The site on this target, a metallothionein, posed a problem of mixed chemistry. It consisted mostly of loops, with aromatic and methionine side chains lying among charged groups and accessible backbone. A binder had to cover the greasy parts while supplying partners for the polar ones. All structures and binding effects described here were inferred by computation, not observed.

Target sequence: MEIKLESIITCPNCGHKKEEIMPTNACQYFYECEKCKTMLKPLEGDCCVYCSYGSVKCPPIQEGAKCC

Starting binder, a 94-residue helical miniprotein: SRRMRMRLMRLIMRLFNHDREFQELMHMAGRRGDELRDKAHRLLVALRDGDFRRARRNARDFLRLFREIFRENPDFYNDDAAELERGLRSFIAN

The predicted pose of the binder on its target:
Amino acid sequence: MEIKLESIITCPNCGHKKEEIMPTNACQYFYECEKCKTMLKPLEGDCCVYCSYGSVKCPPIQEGAKCC
Amino acid sequence: SRRMRMRLMRLIMRLFNHDREFQELMHMAGRRGDELRDKAHRLLVALRDGDFRRARRNARDFLRLFREIFRENPDFYNDDAAELERGLRSFIAN
Repeated sequence: MEIKLESIITCPNCGHKKEEIMPTNACQYFYECEKCKTMLKPLEGDCCVYCSYGSVKCPPIQEGAKCC
Repeated sequence: SRRMRMRLMRLIMRLFNHDREFQELMHMAGRRGDELRDKAHRLLVALRDGDFRRARRNARDFLRLFREIFRENPDFYNDDAAELERGLRSFIAN
């Protein structure tokens, strides 16, 4: 199974997009948009910002694990 | 101070994004973990905005629940938690 580590995160406040390398062994809960400085947190039901706002799910979810 | 605010933001981000033991605790604590994450978010927003009065109020609110959770789960208390607690106490006092 091939796990994708690159994700394009899109800020829900300003639309700014940035490619990030996702952590493989931890969930990123808080993320600050570099453009508008909005402090993002996951949407209800998601455990990390990449699952909510990224182009791909975080690596633990891709592997079928539960969120952190 | 501005330097203190930025340090607190970094300490909060480190604990919530990179400390696996703490993330396990937040998951295990269920609703109380969700509450602490919400309090952390409100504190981060107030710190980012430079709203000193709201940041101090939110820091007190966060610290109260933070200490309750670690009092009930002392084995999870680590260097990251200790550094954040010290920073919060200093921030609230000044």

The binder's Met13, Phe16, Asn17, Ala40, His41 and Leu44 gathered around target Phe30, with Met13, His41 and Leu44 also reaching target Met39. Each variant was built on the best design so far, called the incumbent, and compared with it. Substitutions always refer to the binder.

In simulations, Leu11Ile + His27Ser + Asp38Glu bound about as favorably as the starting design, which remained the incumbent. His27 had packed against target Cys68 and hydrogen-bonded to its backbone, whereas serine only grazed it, suggesting that this contact was dispensable. Glu38 preserved the salt bridge to target Lys41, and position 11 stayed off the interface.

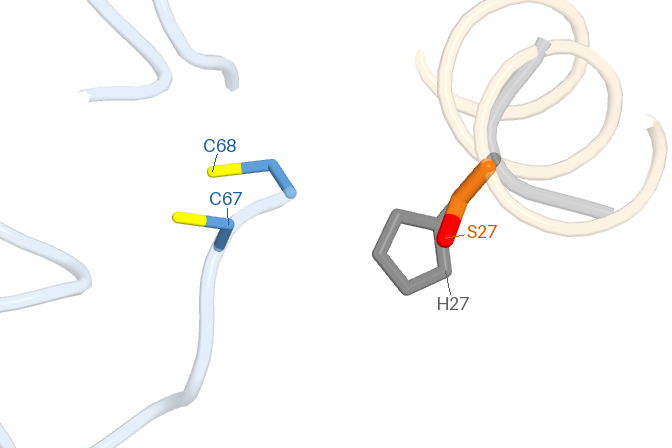
His27Ser beside target Cys67 and Cys68, with the old side chain gray, the new one orange and target residues blue. In every panel, a dashed line is a polar contact in that particular model; the text counts only contacts that most of the models share.

The predicted binding verdict on Asn17His + His27Glu + Asp38Tyr was much worse, with no reliable binding mode. Asn17 had hydrogen-bonded to the backbone of target Tyr29 and Phe30, a geometry that a histidine ring might not reproduce. Tyr38 also removed the charge that paired with target Lys41.

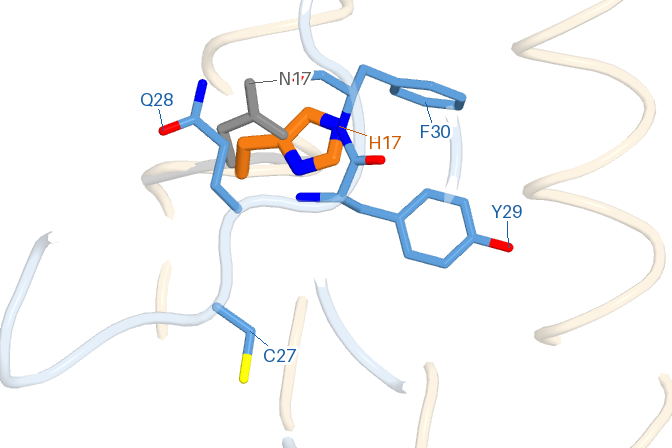
Asn17His, overlaid on the incumbent's pose, with target Gln28, Tyr29 and Phe30.

Our calculations indicated that Asn17Tyr + Arg37Gln + Asp38His + Leu44Ile strongly disfavored complex formation. The binder's placement became uncertain. The amide at 17 and the acid at 38 were gone again, and the side chains resting on target Tyr29 (position 37) and Met39 (position 44) changed too, so the blame could not be divided.

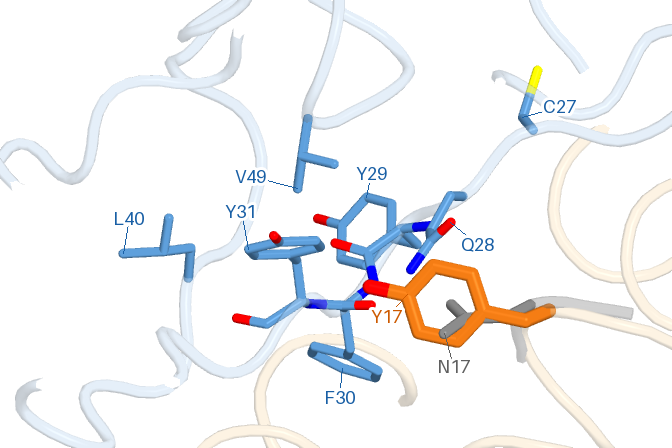
Asn17Tyr, superimposed on the incumbent's pose, near target Gln28, Tyr29 and Phe30.

The Met13Arg + Asn17Met + His41Gln + Arg48Asp variant was expected to bind far less strongly, and it found no convincing pose. Arg13 put a charge where methionine had covered target Phe30 and Met39, plausibly a costly burial. Methionine at 17 also lacked asparagine's hydrogen-bonding amide.

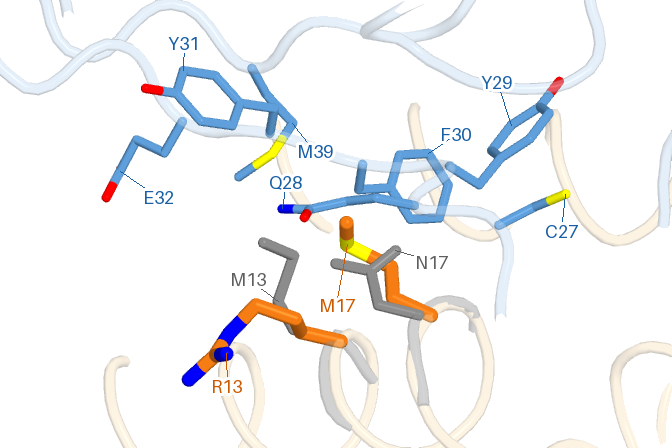
Asn17Met and Met13Arg, laid onto the incumbent's pose, with target Tyr29, Phe30 and Met39.

Met13Tyr + Phe16Trp + Arg37His + Arg48Glu showed a large loss in predicted affinity. No dependable complex emerged. Bulkier rings at 13 and 16 may have crowded target Phe30, while Glu48 placed an acid near target Glu32.

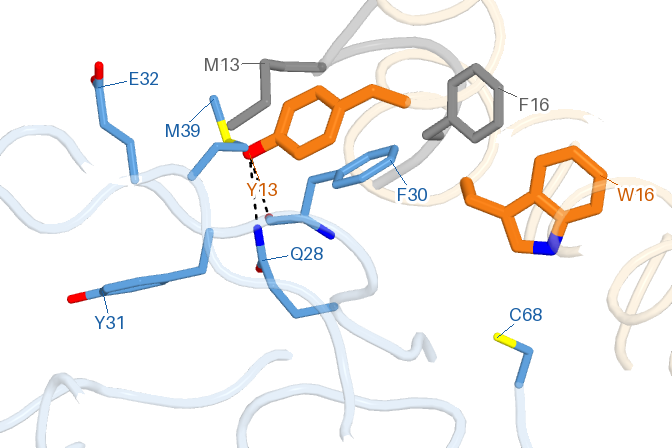
Met13Tyr and Phe16Trp near target Phe30 and Met39.

In the modelled complex, His18Arg + Arg48Lys + Glu83Arg bound more favorably, and it became the incumbent. Arg48 had leaned on target Lys37 and hydrogen-bonded to its backbone. Lys48 kept that bond, formed a salt bridge with target Glu32 and packed against target Met39, pairing its charged tip and nonpolar stem with suitable neighbors. This was a plausible source of the gain, though not an isolated one. Arg18 newly brushed target Pro23, Ala26 and Gln28, Arg83 made no lasting contact, and the binder's His27 stopped packing on target Cys68.

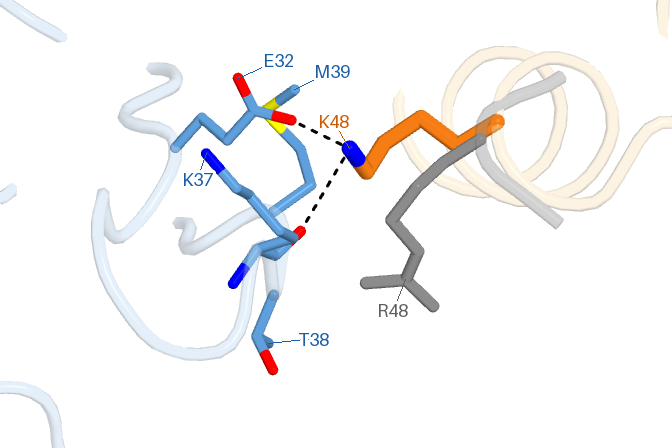
Arg48Lys with target Glu32, Lys37 and Met39.

For Arg18Gln + Arg37Lys + Asp38Gly + Lys48Asp, the computed verdict was weaker binding. Asp38 and Lys48 both gave up their salt bridges, and Asp48 now faced the like charge of target Glu32, probably a repulsion. Lys37 still rested on target Tyr29, and the binder's His27 regained its packing on target Cys68.

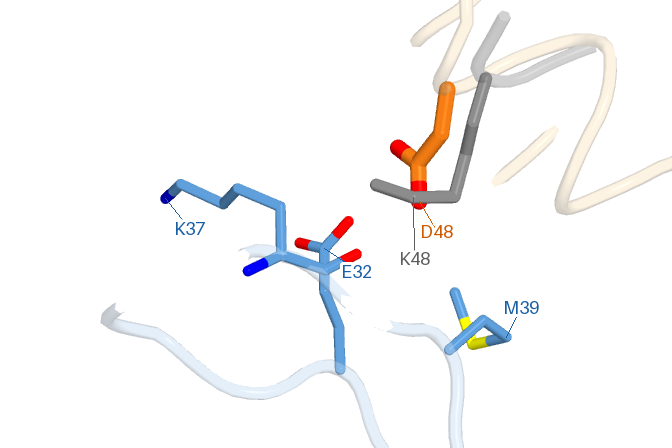
Lys48Asp with target Glu32, Lys37 and Met39.

By our calculations, Ile12Leu + Asn17Lys + Arg20Lys + Lys48Ile made complex formation much less favorable, leaving no trustworthy pose. Lys17 was probably a poor replacement for a compact amide against the target backbone, and Ile48 could not pair with target Glu32. The replaced Arg20 had lain against target Asn25.

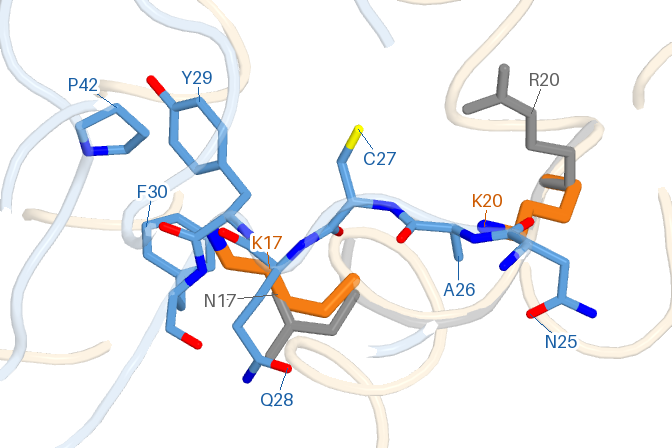
Asn17Lys and Arg20Lys, overlaid on the incumbent's pose, with target Asn25, Tyr29 and Phe30.

The Met6Arg + Asn58His + Glu68Arg + Asn78Asp variant was predicted to bind less strongly. None of these positions held a steady contact before or after. Elsewhere, the binder's Gln23 lost its hydrogen bond to the backbone of target Cys27, while the backbone of its Arg18 gained one. The contacts offered no clear explanation.

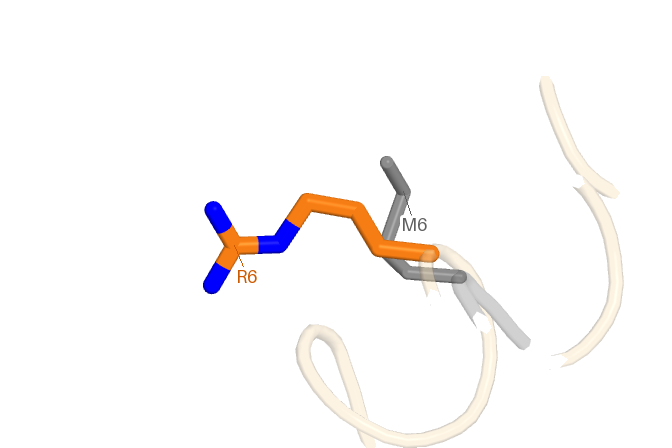
Met6Arg, with no target residue near enough to draw.

Ile12Val + Arg18Gln + Gln23Ser + Arg37Asp suffered a steep drop in computed affinity. Gln23 had packed on target Ala26 and Cys27 and bonded to the latter's backbone, which serine seemed too short to reach. Positions 12 and 18 lost their light contacts. A new hydrogen bond from Asp37 to target Tyr29 evidently did not compensate.

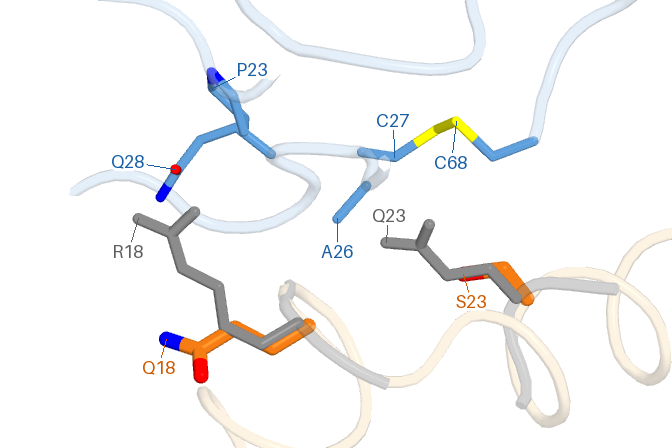
Gln23Ser and Arg18Gln near target Pro23, Ala26 and Cys27.

When simulated, His27Phe + Arg37Gln + Leu44Phe + Lys48Met bound far less favorably than the incumbent. Its position on the target was unresolved. Phe44 may have overfilled the space against target Phe30 and Met39, and Met48 resembled lysine's stem but offered target Glu32 no charge.

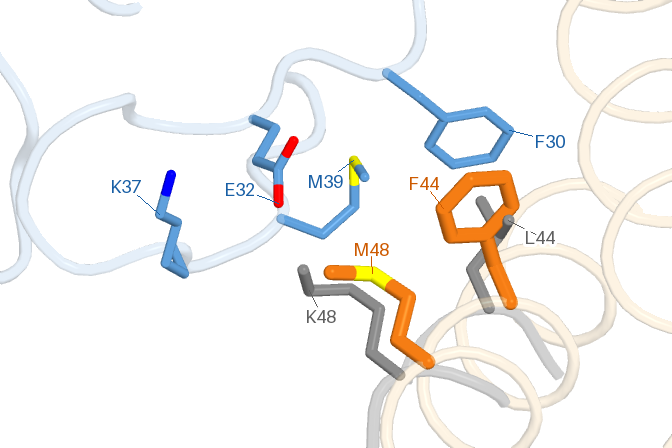
Lys48Met and Leu44Phe with target Phe30, Glu32 and Met39.

Predicted binding worsened sharply with Phe16Trp + Asn17Leu + Arg37Lys, and no credible pose remained. Leucine is close to asparagine in size, but its side chain cannot hydrogen-bond to the target backbone. That pointed to a need for polarity at 17, although the larger Trp16 beside target Phe30 could also have been responsible.

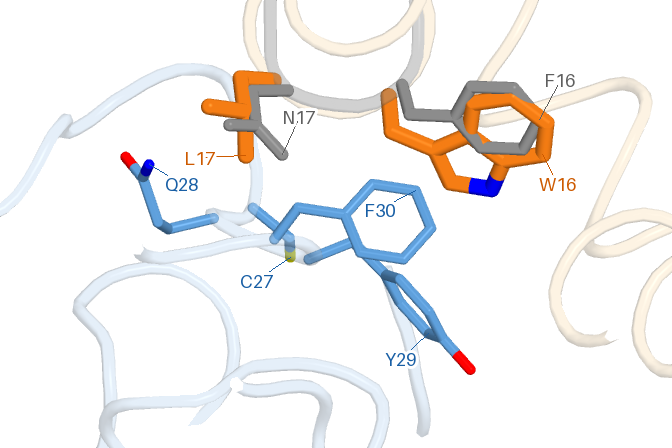
Asn17Leu and Phe16Trp, superimposed on the incumbent's pose, with target Gln28, Tyr29 and Phe30.

The calculations indicated that Glu21Arg + Gln23Asn + His27Ser + Asn58Tyr favored complex formation, making it the new incumbent. Asn23 kept the hydrogen bond to the backbone of target Cys27 while shedding glutamine's packing. Ser27 grazed target Cys67 and Cys68, where histidine had grazed only Cys67, and positions 21 and 58 stayed off the interface. A shorter amide may make the same bond with less loss of flexibility, but the contacts did not establish the cause.

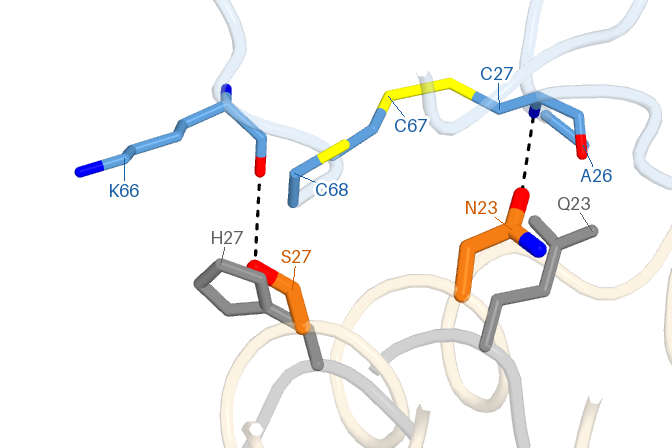
Gln23Asn and His27Ser with target Ala26, Cys27, Cys67 and Cys68.

The Met13Trp + His41Tyr + Leu44Ile variant was modelled as binding much less strongly. Yet all three positions still touched target Phe30 and Met39, Tyr41 retained the hydrogen bond to the backbone of target Met39, and Trp13 even reached target Tyr31. The contacts did not account for the loss, though the altered shapes may have fitted less well.

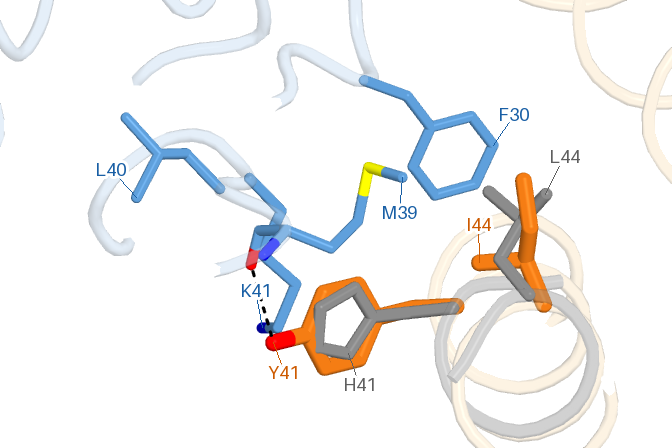
His41Tyr and Leu44Ile with target Phe30, Met39 and Lys41.

Asn23Gln + Ser27His + Lys48Arg, which restored the starting residues at these positions, lost predicted affinity. Gln23 regained packing on target Cys27, and His27 packed on target Cys68 and bonded to the backbone of target Cys67. Arg48, however, gave up the salt bridge to target Glu32 and the contact with target Met39. This supported the value of Lys48 without isolating it.

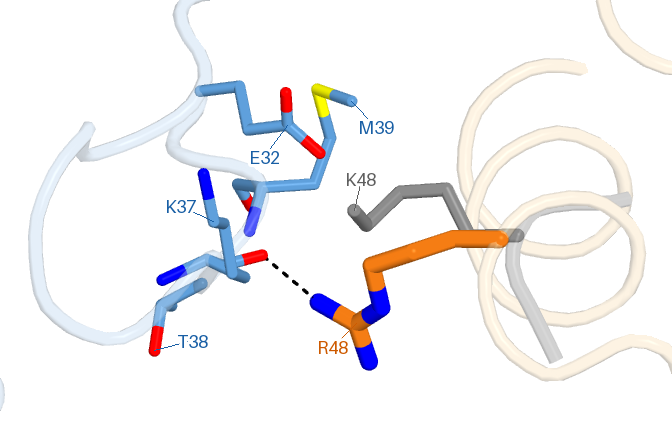
Lys48Arg with target Glu32, Lys37 and Met39.

In simulations, Ile12Met + Phe16Trp + Asn17Asp + Arg37Tyr bound much less favorably and had no well-defined pose. Aspartate matches asparagine's shape but adds a charge and lacks its hydrogen-bond donor, which may matter against the backbone of target Tyr29 and Phe30. Trp16 again confounded the comparison.

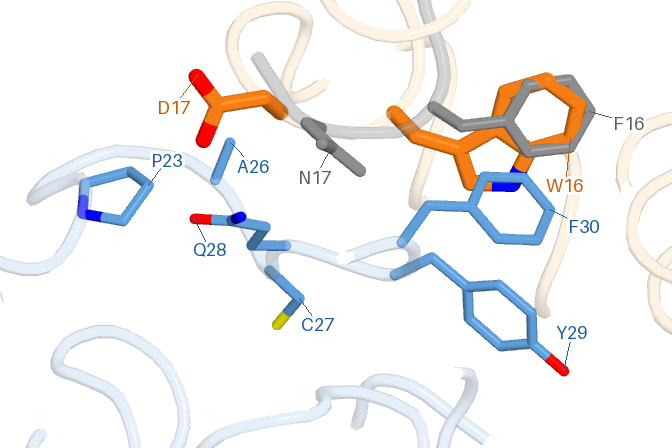
Asn17Asp and Phe16Trp, laid onto the incumbent's pose, with target Gln28, Tyr29 and Phe30.

The computed verdict on Arg18Gly + Asp38Asn + Ala40Arg was far weaker binding, with no reliable placement. Ala40 had sat against target Phe30, where arginine probably lacked room. Asn38 removed the charge facing target Lys41, and Gly18 may have loosened its helix.

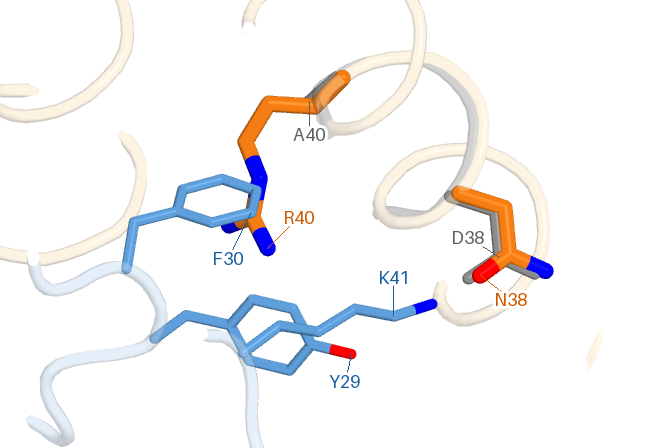
Asp38Asn and Ala40Arg, overlaid on the incumbent's pose, with target Tyr29, Phe30 and Lys41.

The best design overall carried His18Arg + Glu21Arg + Gln23Asn + His27Ser + Arg48Lys + Asn58Tyr + Glu83Arg. It was predicted to bind far better than the starting design, through a confidently modelled interface.

Final binder sequence: SRRMRMRLMRLIMRLFNRDRRFNELMSMAGRRGDELRDKAHRLLVALKDGDFRRARRYARDFLRLFREIFRENPDFYNDDAARLERGLRSFIAN

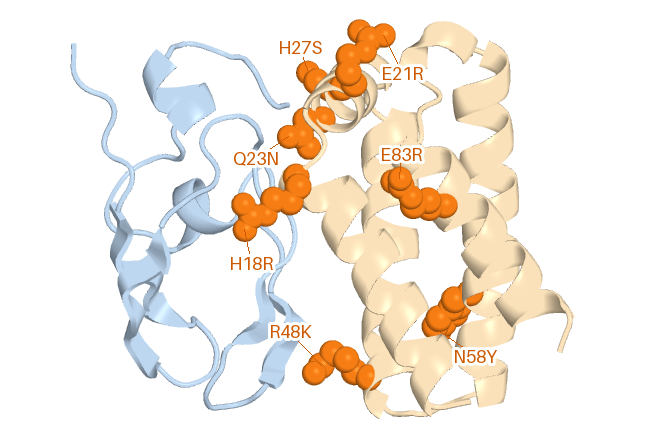
The final complex, with the target pale blue, the binder pale orange and side chains differing from the start as orange spheres.

The predictions favored a binder that enclosed target Phe30 and Met39 with its original Met13, Phe16, His41 and Leu44, plus a small Ala40. They favored short, neutral amides against the target backbone, with Asn17 at target Tyr29 and Phe30, and Asn23 at target Cys27. Around these, the binder's Asp38 paired with target Lys41 and its Lys48 with target Glu32, while its Arg20 and Arg37 lay against target Asn25 and Tyr29. A small serine sufficed at binder position 27.

The changes to avoid were extra bulk or charge around target Phe30, replacement of the binder's Asn17, loss of the acid at binder position 38, and an acidic or uncharged side chain at 48. Because substitutions always came in groups, these preferences were inferences from recurring patterns, and none was tested alone.